The target is a DUF1330 domain-containing protein from Alteromonadales.

Target sequence: MIQIIALLYAGINGVEGLRAFESQVIPILREYNGTLISASYNANEPAGEPDEIHVIQFPSVESFEAYKNDDRIVNLSALKAKMIRKMDIYITTAFLQY

Starting antibody Fv, numbered sequentially along each chain: VH: EVQLEQSGAELMKPGASVKISCKATGYDFTRYEIEWIKQRPGHSLEWIGEIDSDKGTTYYNEKVKGKVTFTADASSNTAYMQLSSLTSEDSAVYYCARGLITGGYWGQGTTLTVSS VL: DIELTQSPATLSVTPGDSVSLSCRASQSVLQFLHWYQQKSHESPRLLIKYATESVSGIPSRFSGSGSGTDFTLSINSVETEDFGVYFCQQLAQAPYTFGGGTKLDIK

All structures and binding effects described here are computed, not measured.

## Round 1: Light 30 and 92

The mutations are light Leu30 to Val and light Ala92 to Arg. Leu30, in CDR-L1, packs against target Arg72 and Leu76; Ala92, in CDR-L3, grazes target Leu76 and Leu79. Swap in both and the predicted binder ends up far weaker, so the starting design remains the incumbent, the best so far.

Val30 keeps the same partners and Arg92 hydrogen-bonds to the backbone of target Asn75, but light Gln31 loses target Gln24. A bulky arginine may displace the neighboring loop, though neither mutation is tested alone.

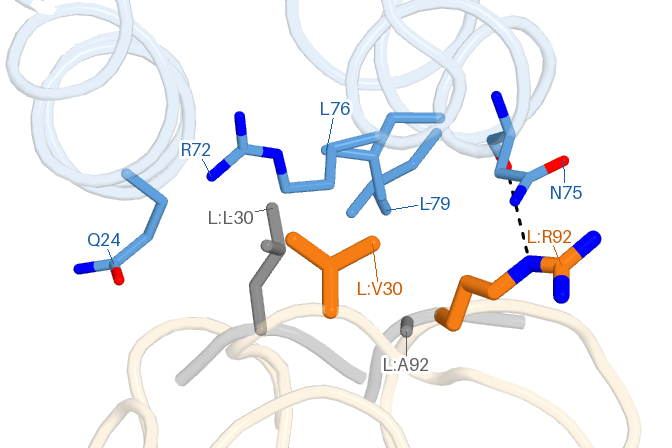
Light Leu30 to Val and Ala92 to Arg near target Gln24, Arg72, Asn75, Leu76 and Leu79, with old side chains gray, new ones orange and target residues blue. Only one of the repeated predictions is pictured each time, with dashes for its possible hydrogen bonds; a bond that most other predictions lack is treated as absent in the text.

## Round 2: Heavy 101 and light 31

Heavy Ile101, which packs on target Met83 from CDR-H3, changes to Thr. Light Gln31, which packs on target Gln24 and forms a backbone hydrogen bond with it, changes to Asn. With this pair, binding is expected to decrease relative to the incumbent, which stays.

Asn31 still bonds to Gln24, while Thr101 only brushes target Lys82. Heavy Leu100 takes up Met83, and heavy Thr102 loses target Asn13 and Glu16. Disturbed CDR-H3 packing is a plausible cause, but either mutation could contribute.

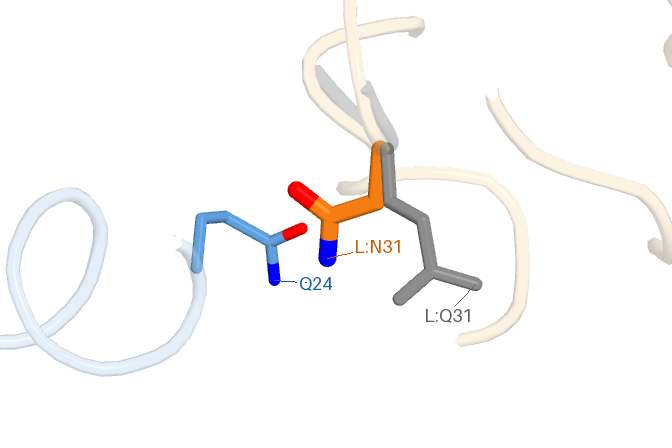
Light Gln31 to Asn beside target Gln24.

## Round 3: Heavy 52

Heavy Asp52, which rests against target Ile12 from CDR-H2, changes to Leu. The variant is modelled as equivalent to the incumbent and is not kept.

Leucine also packs on Ile12. Hydrogen bonds appear elsewhere, while that between heavy Tyr32 and target Glu16 disappears. A nonpolar partner for Ile12 apparently offers no net advantage.

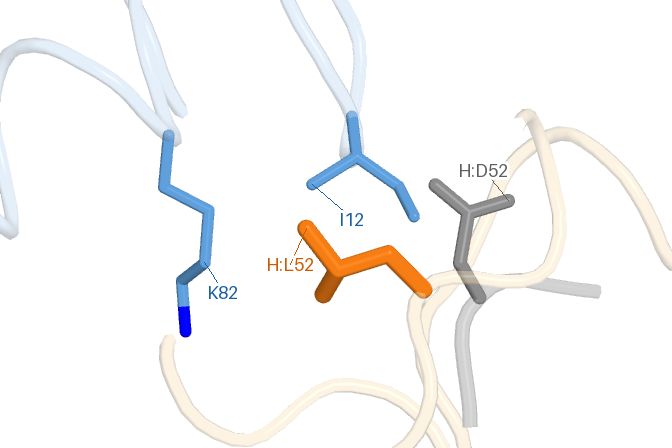
Heavy Asp52 to Leu near target Ile12 and Lys82.

## Round 4: Heavy 31 and 33

In CDR-H1, heavy Arg31 changes to Gln and heavy Glu33 to Asp. Arg31 bonds backbone to backbone with target Asn13. Glu33 packs on target Ile12 and Asn13, hydrogen-bonds to Asn13 and forms a salt bridge with target Lys82. Swap in both and predicted binding ends up much like that of the incumbent, which stays.

Asp33 loses the packing, and light Tyr96 loses its bond to Lys82. The Asn13 bonds and the salt bridge survive, probably enough to sustain the fit.

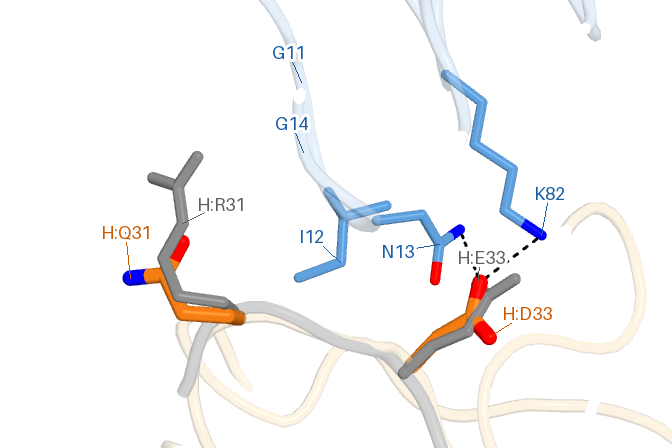
Heavy Arg31 to Gln and Glu33 to Asp near target Ile12, Asn13 and Lys82.

## Round 5: Light 30

Light Leu30, lying against target Arg72 and Leu76, changes to Glu. Binding is expected to fall below the incumbent's, and leucine stays.

Glutamate touches the same residues but makes no salt bridge with Arg72, and light Gln31 loses its backbone bond to target Gln24. An unpaired charge beside Leu76 probably costs more than it returns.

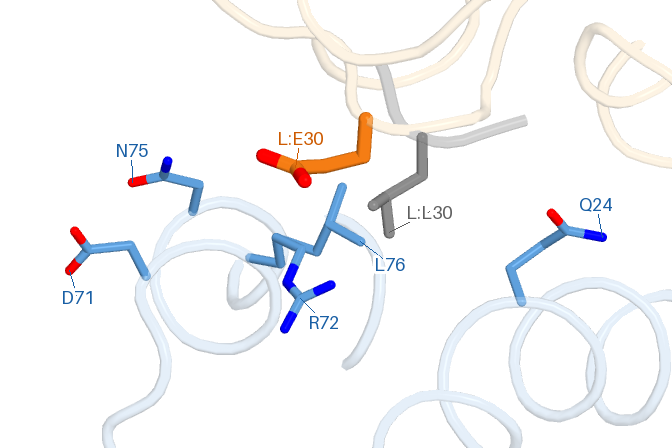
Light Leu30 to Glu near target Gln24, Arg72, Asn75 and Leu76.

## Round 6: Heavy 30

Heavy Thr30, in CDR-H1 and only marginally in contact with target Ile12, changes to Gly. The variant behaves in the predictions like the incumbent and is set aside.

Glycine is just as marginal, suggesting that this side chain contributes little.

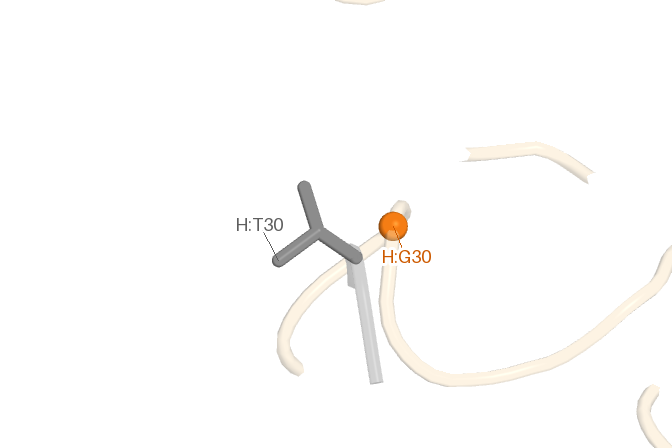
Heavy Thr30 to Gly, with no target residue close enough to be drawn.

## Round 7: Heavy 53 and light 31

Heavy Ser53, a CDR-H2 residue without a stable target contact, changes to Pro. Light Gln31, packed against and bonded to target Gln24, changes to Lys. Swap in both and the predicted binder ends up stronger, becoming the new incumbent.

Pro53 grazes target Ile12, and Lys31 preserves the Gln24 interactions. These contacts do not explain the gain. Proline may stiffen its loop, but the credit belongs to the pair.

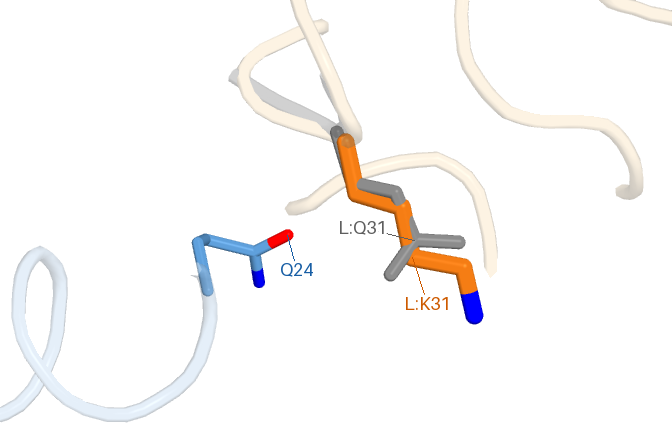
Light Gln31 to Lys beside target Gln24.

## Round 8: Heavy 32 and 99

The mutations are heavy Tyr32 to His and heavy Gly99 to Tyr. Tyr32, in CDR-H1, packs on target Asn13 and Glu16 and hydrogen-bonds to Glu16; Gly99, in CDR-H3, skims Asn13. Binding is expected to decrease, so the incumbent stands.

His32 no longer reaches Glu16, Tyr99 finds no lasting partner, and heavy Arg31 loses its backbone bond to Asn13. The shorter histidine, crowding by the new tyrosine, or both may loosen the hold on this target loop.

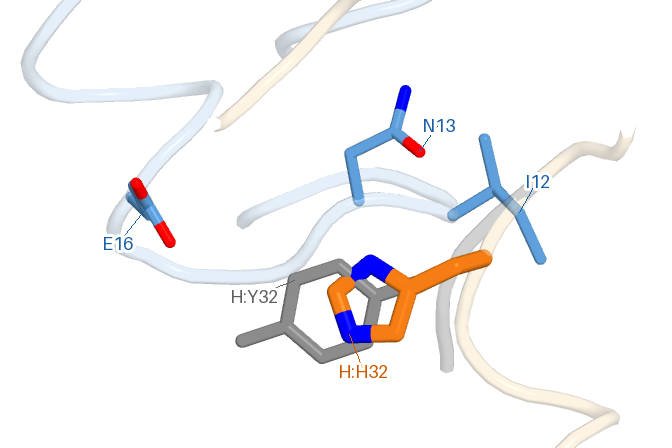
Heavy Tyr32 to His near target Ile12, Asn13 and Glu16.

## Round 9: Heavy 102

Heavy Thr102, which packs on target Asn13 and Glu16 from CDR-H3, changes to Val. The variant is modelled as an improved binder and becomes the incumbent.

Valine keeps the same contacts. It has nearly threonine's shape, with a methyl replacing the hydroxyl, so it probably fills the space without the cost of stripping water from a polar group.

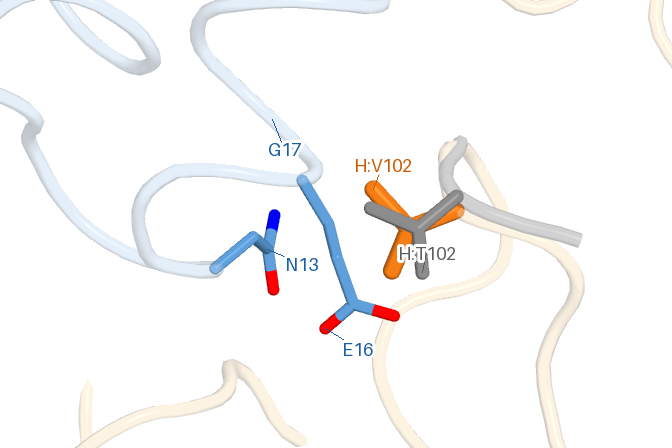
Heavy Thr102 to Val near target Asn13, Glu16 and Gly17.

## Round 10: Light 32

Light Phe32, spread from CDR-L1 across target Ala20, Phe21, Gln24, Leu76 and Leu79, changes to Leu. Swap it in and the predicted binder ends up stronger, taking over as incumbent.

Leucine packs only on Gln24 and Leu76, but its neighbors adjust. Heavy Ile101 trades target Met83 for Ala20, and light Leu30 packs on Gln24 in place of light Lys31. A smaller side chain that is still hydrophobic may let the loops settle better against the target helices.

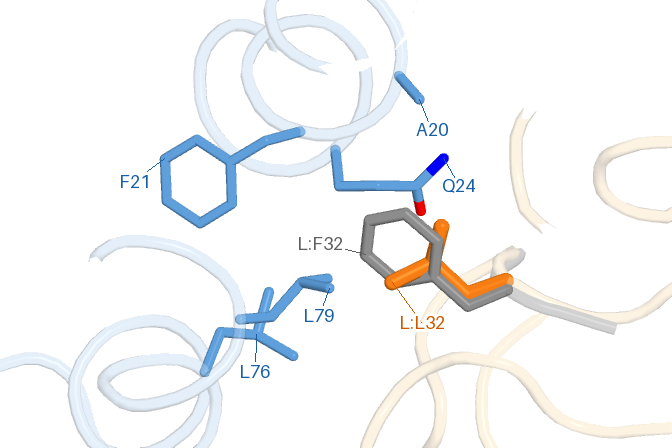
Light Phe32 to Leu near target Ala20, Phe21, Gln24, Leu76 and Leu79.

## Round 11: Light 32 and 92

Light Leu32, packed on target Gln24 and Leu76, changes to Thr. Light Ala92, at the edge of target Leu76 and Leu79, changes to Arg. Binding is expected to drop sharply relative to the incumbent, and both are discarded.

Thr32 scarcely reaches Gln24, and Arg92 only brushes target Asn75. The previous round's new packing disappears, as does the backbone bond between light Lys31 and Gln24. Threonine may be too small and polar, although Arg92 also features in the large predicted loss of round 1.

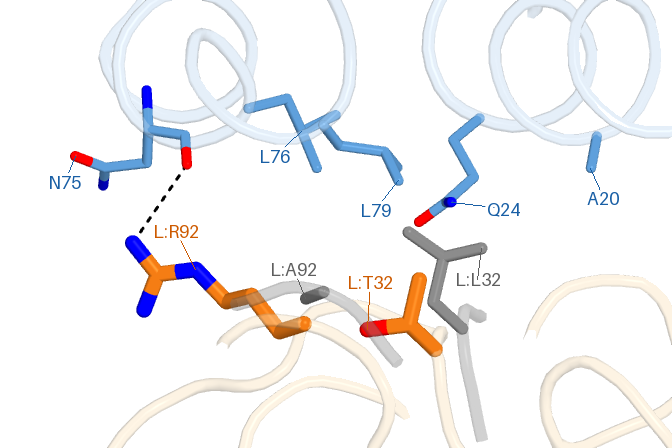
Light Leu32 to Thr and Ala92 to Arg near target Ala20, Gln24, Asn75, Leu76 and Leu79.

## Round 12: Heavy 33

Heavy Glu33, bonded to target Asn13 and salt-bridged to target Lys82, changes to Lys. The variant is modelled as a severely compromised binder, and glutamate stays.

No reliable bound arrangement emerges, so its contacts cannot be read. Reversing the charge probably replaces attraction to Lys82 with repulsion.

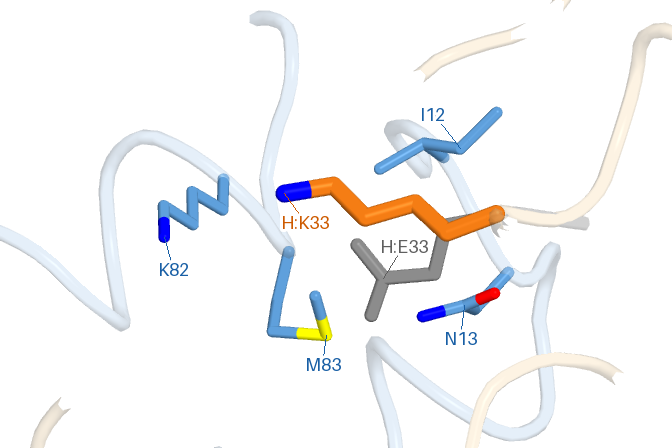
Heavy Glu33 to Lys near target Ile12, Asn13, Lys82 and Met83.

## Round 13: Heavy 31

Heavy Arg31, whose backbone bonds to that of target Asn13, changes to Lys. Swap it in and predicted binding ends up level with the incumbent, which is retained.

The bond persists, as with glutamine in round 4. A main-chain interaction plausibly leaves the side chain free to vary.

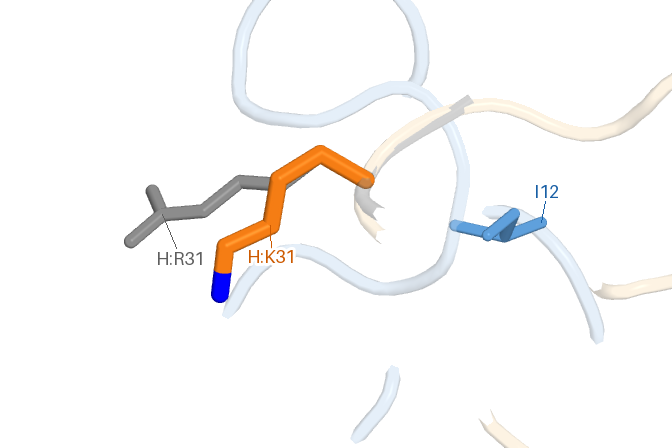
Heavy Arg31 to Lys near target Ile12.

## Round 14: Heavy 101 and light 92

Heavy Ile101, now packed on target Ala20 and Leu79, changes to Ser. Light Ala92, lightly touching target Leu76 and Leu79, changes to Trp. Binding is expected to decrease greatly, and the incumbent stands.

Ser101 merely grazes target Asn13 and Met83. Trp92 packs on target Asn75 and Leu76, while light Leu32 loses Leu76. Lost hydrophobic packing and crowding by tryptophan are both plausible causes.

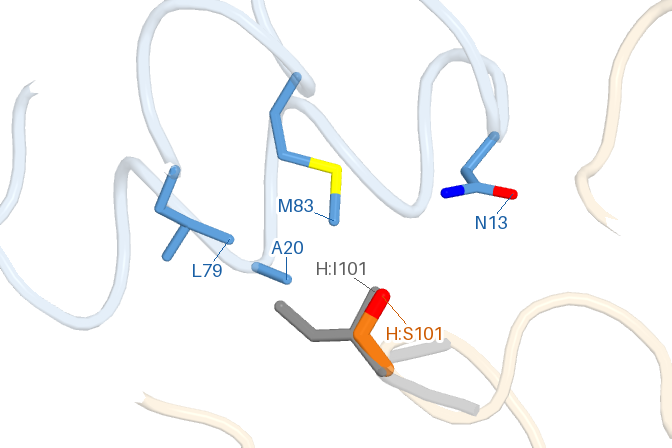
Heavy Ile101 to Ser near target Asn13, Ala20, Leu79 and Met83.

## Round 15: Heavy 33

Heavy Glu33, the partner of target Asn13 and Lys82, changes to Asp, this time alone. The variant behaves in the predictions as the incumbent's equal and is not adopted.

Aspartate keeps the hydrogen bonds and salt bridge and packs on target Ile12, though light Tyr96 again loses its bond to Lys82. Set beside round 12, this suggests that charge matters more than length.

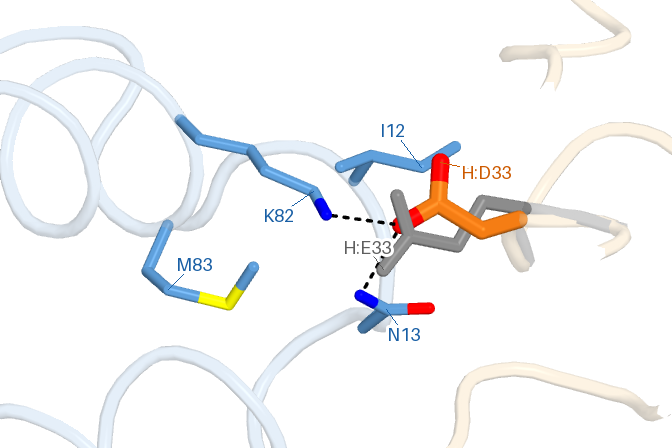
Heavy Glu33 to Asp near target Ile12, Asn13, Lys82 and Met83.

## What the target wants

The best design is the incumbent from round 10, predicted to bind far better than the start, with a confidently modelled interface. It carries heavy Ser53 to Pro, heavy Thr102 to Val, light Gln31 to Lys and light Phe32 to Leu.

Final design: VH: EVQLEQSGAELMKPGASVKISCKATGYDFTRYEIEWIKQRPGHSLEWIGEIDPDKGTTYYNEKVKGKVTFTADASSNTAYMQLSSLTSEDSAVYYCARGLIVGGYWGQGTTLTVSS VL: DIELTQSPATLSVTPGDSVSLSCRASQSVLKLLHWYQQKSHESPRLLIKYATESVSGIPSRFSGSGSGTDFTLSINSVETEDFGVYFCQQLAQAPYTFGGGTKLDIK

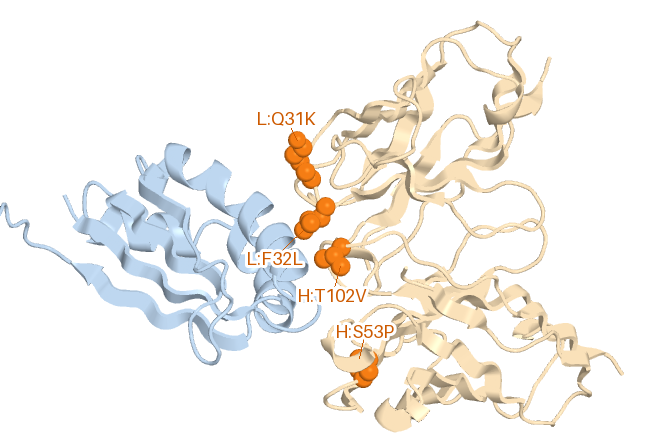
The final complex, with the target pale blue, the binder pale orange and side chains that differ from the start as orange spheres.

Around target Asn13, Glu16 and Lys82, the predictions favor a polar network. Heavy 33 needs an acid, Glu or Asp, which joins heavy Glu50 in pairing with Lys82. Heavy Tyr32 bonds to Glu16, and valine suits the neighboring packing at heavy 102. Heavy 30, 31 and 52 tolerate the substitutions tried.

Against target Ala20, Gln24, Leu76 and Leu79, the predictions favor medium-sized aliphatic side chains: leucine at light 30 and 32, and isoleucine at heavy 101. Light Lys31 keeps a backbone bond to Gln24, though it is favored only as a pair with heavy Pro53.

The predictions argue against lysine at heavy 33 and glutamate at light 30. Bulky residues at light 92 and small polar ones at heavy 101 or light 32 also look best avoided, although each is tested only alongside another mutation.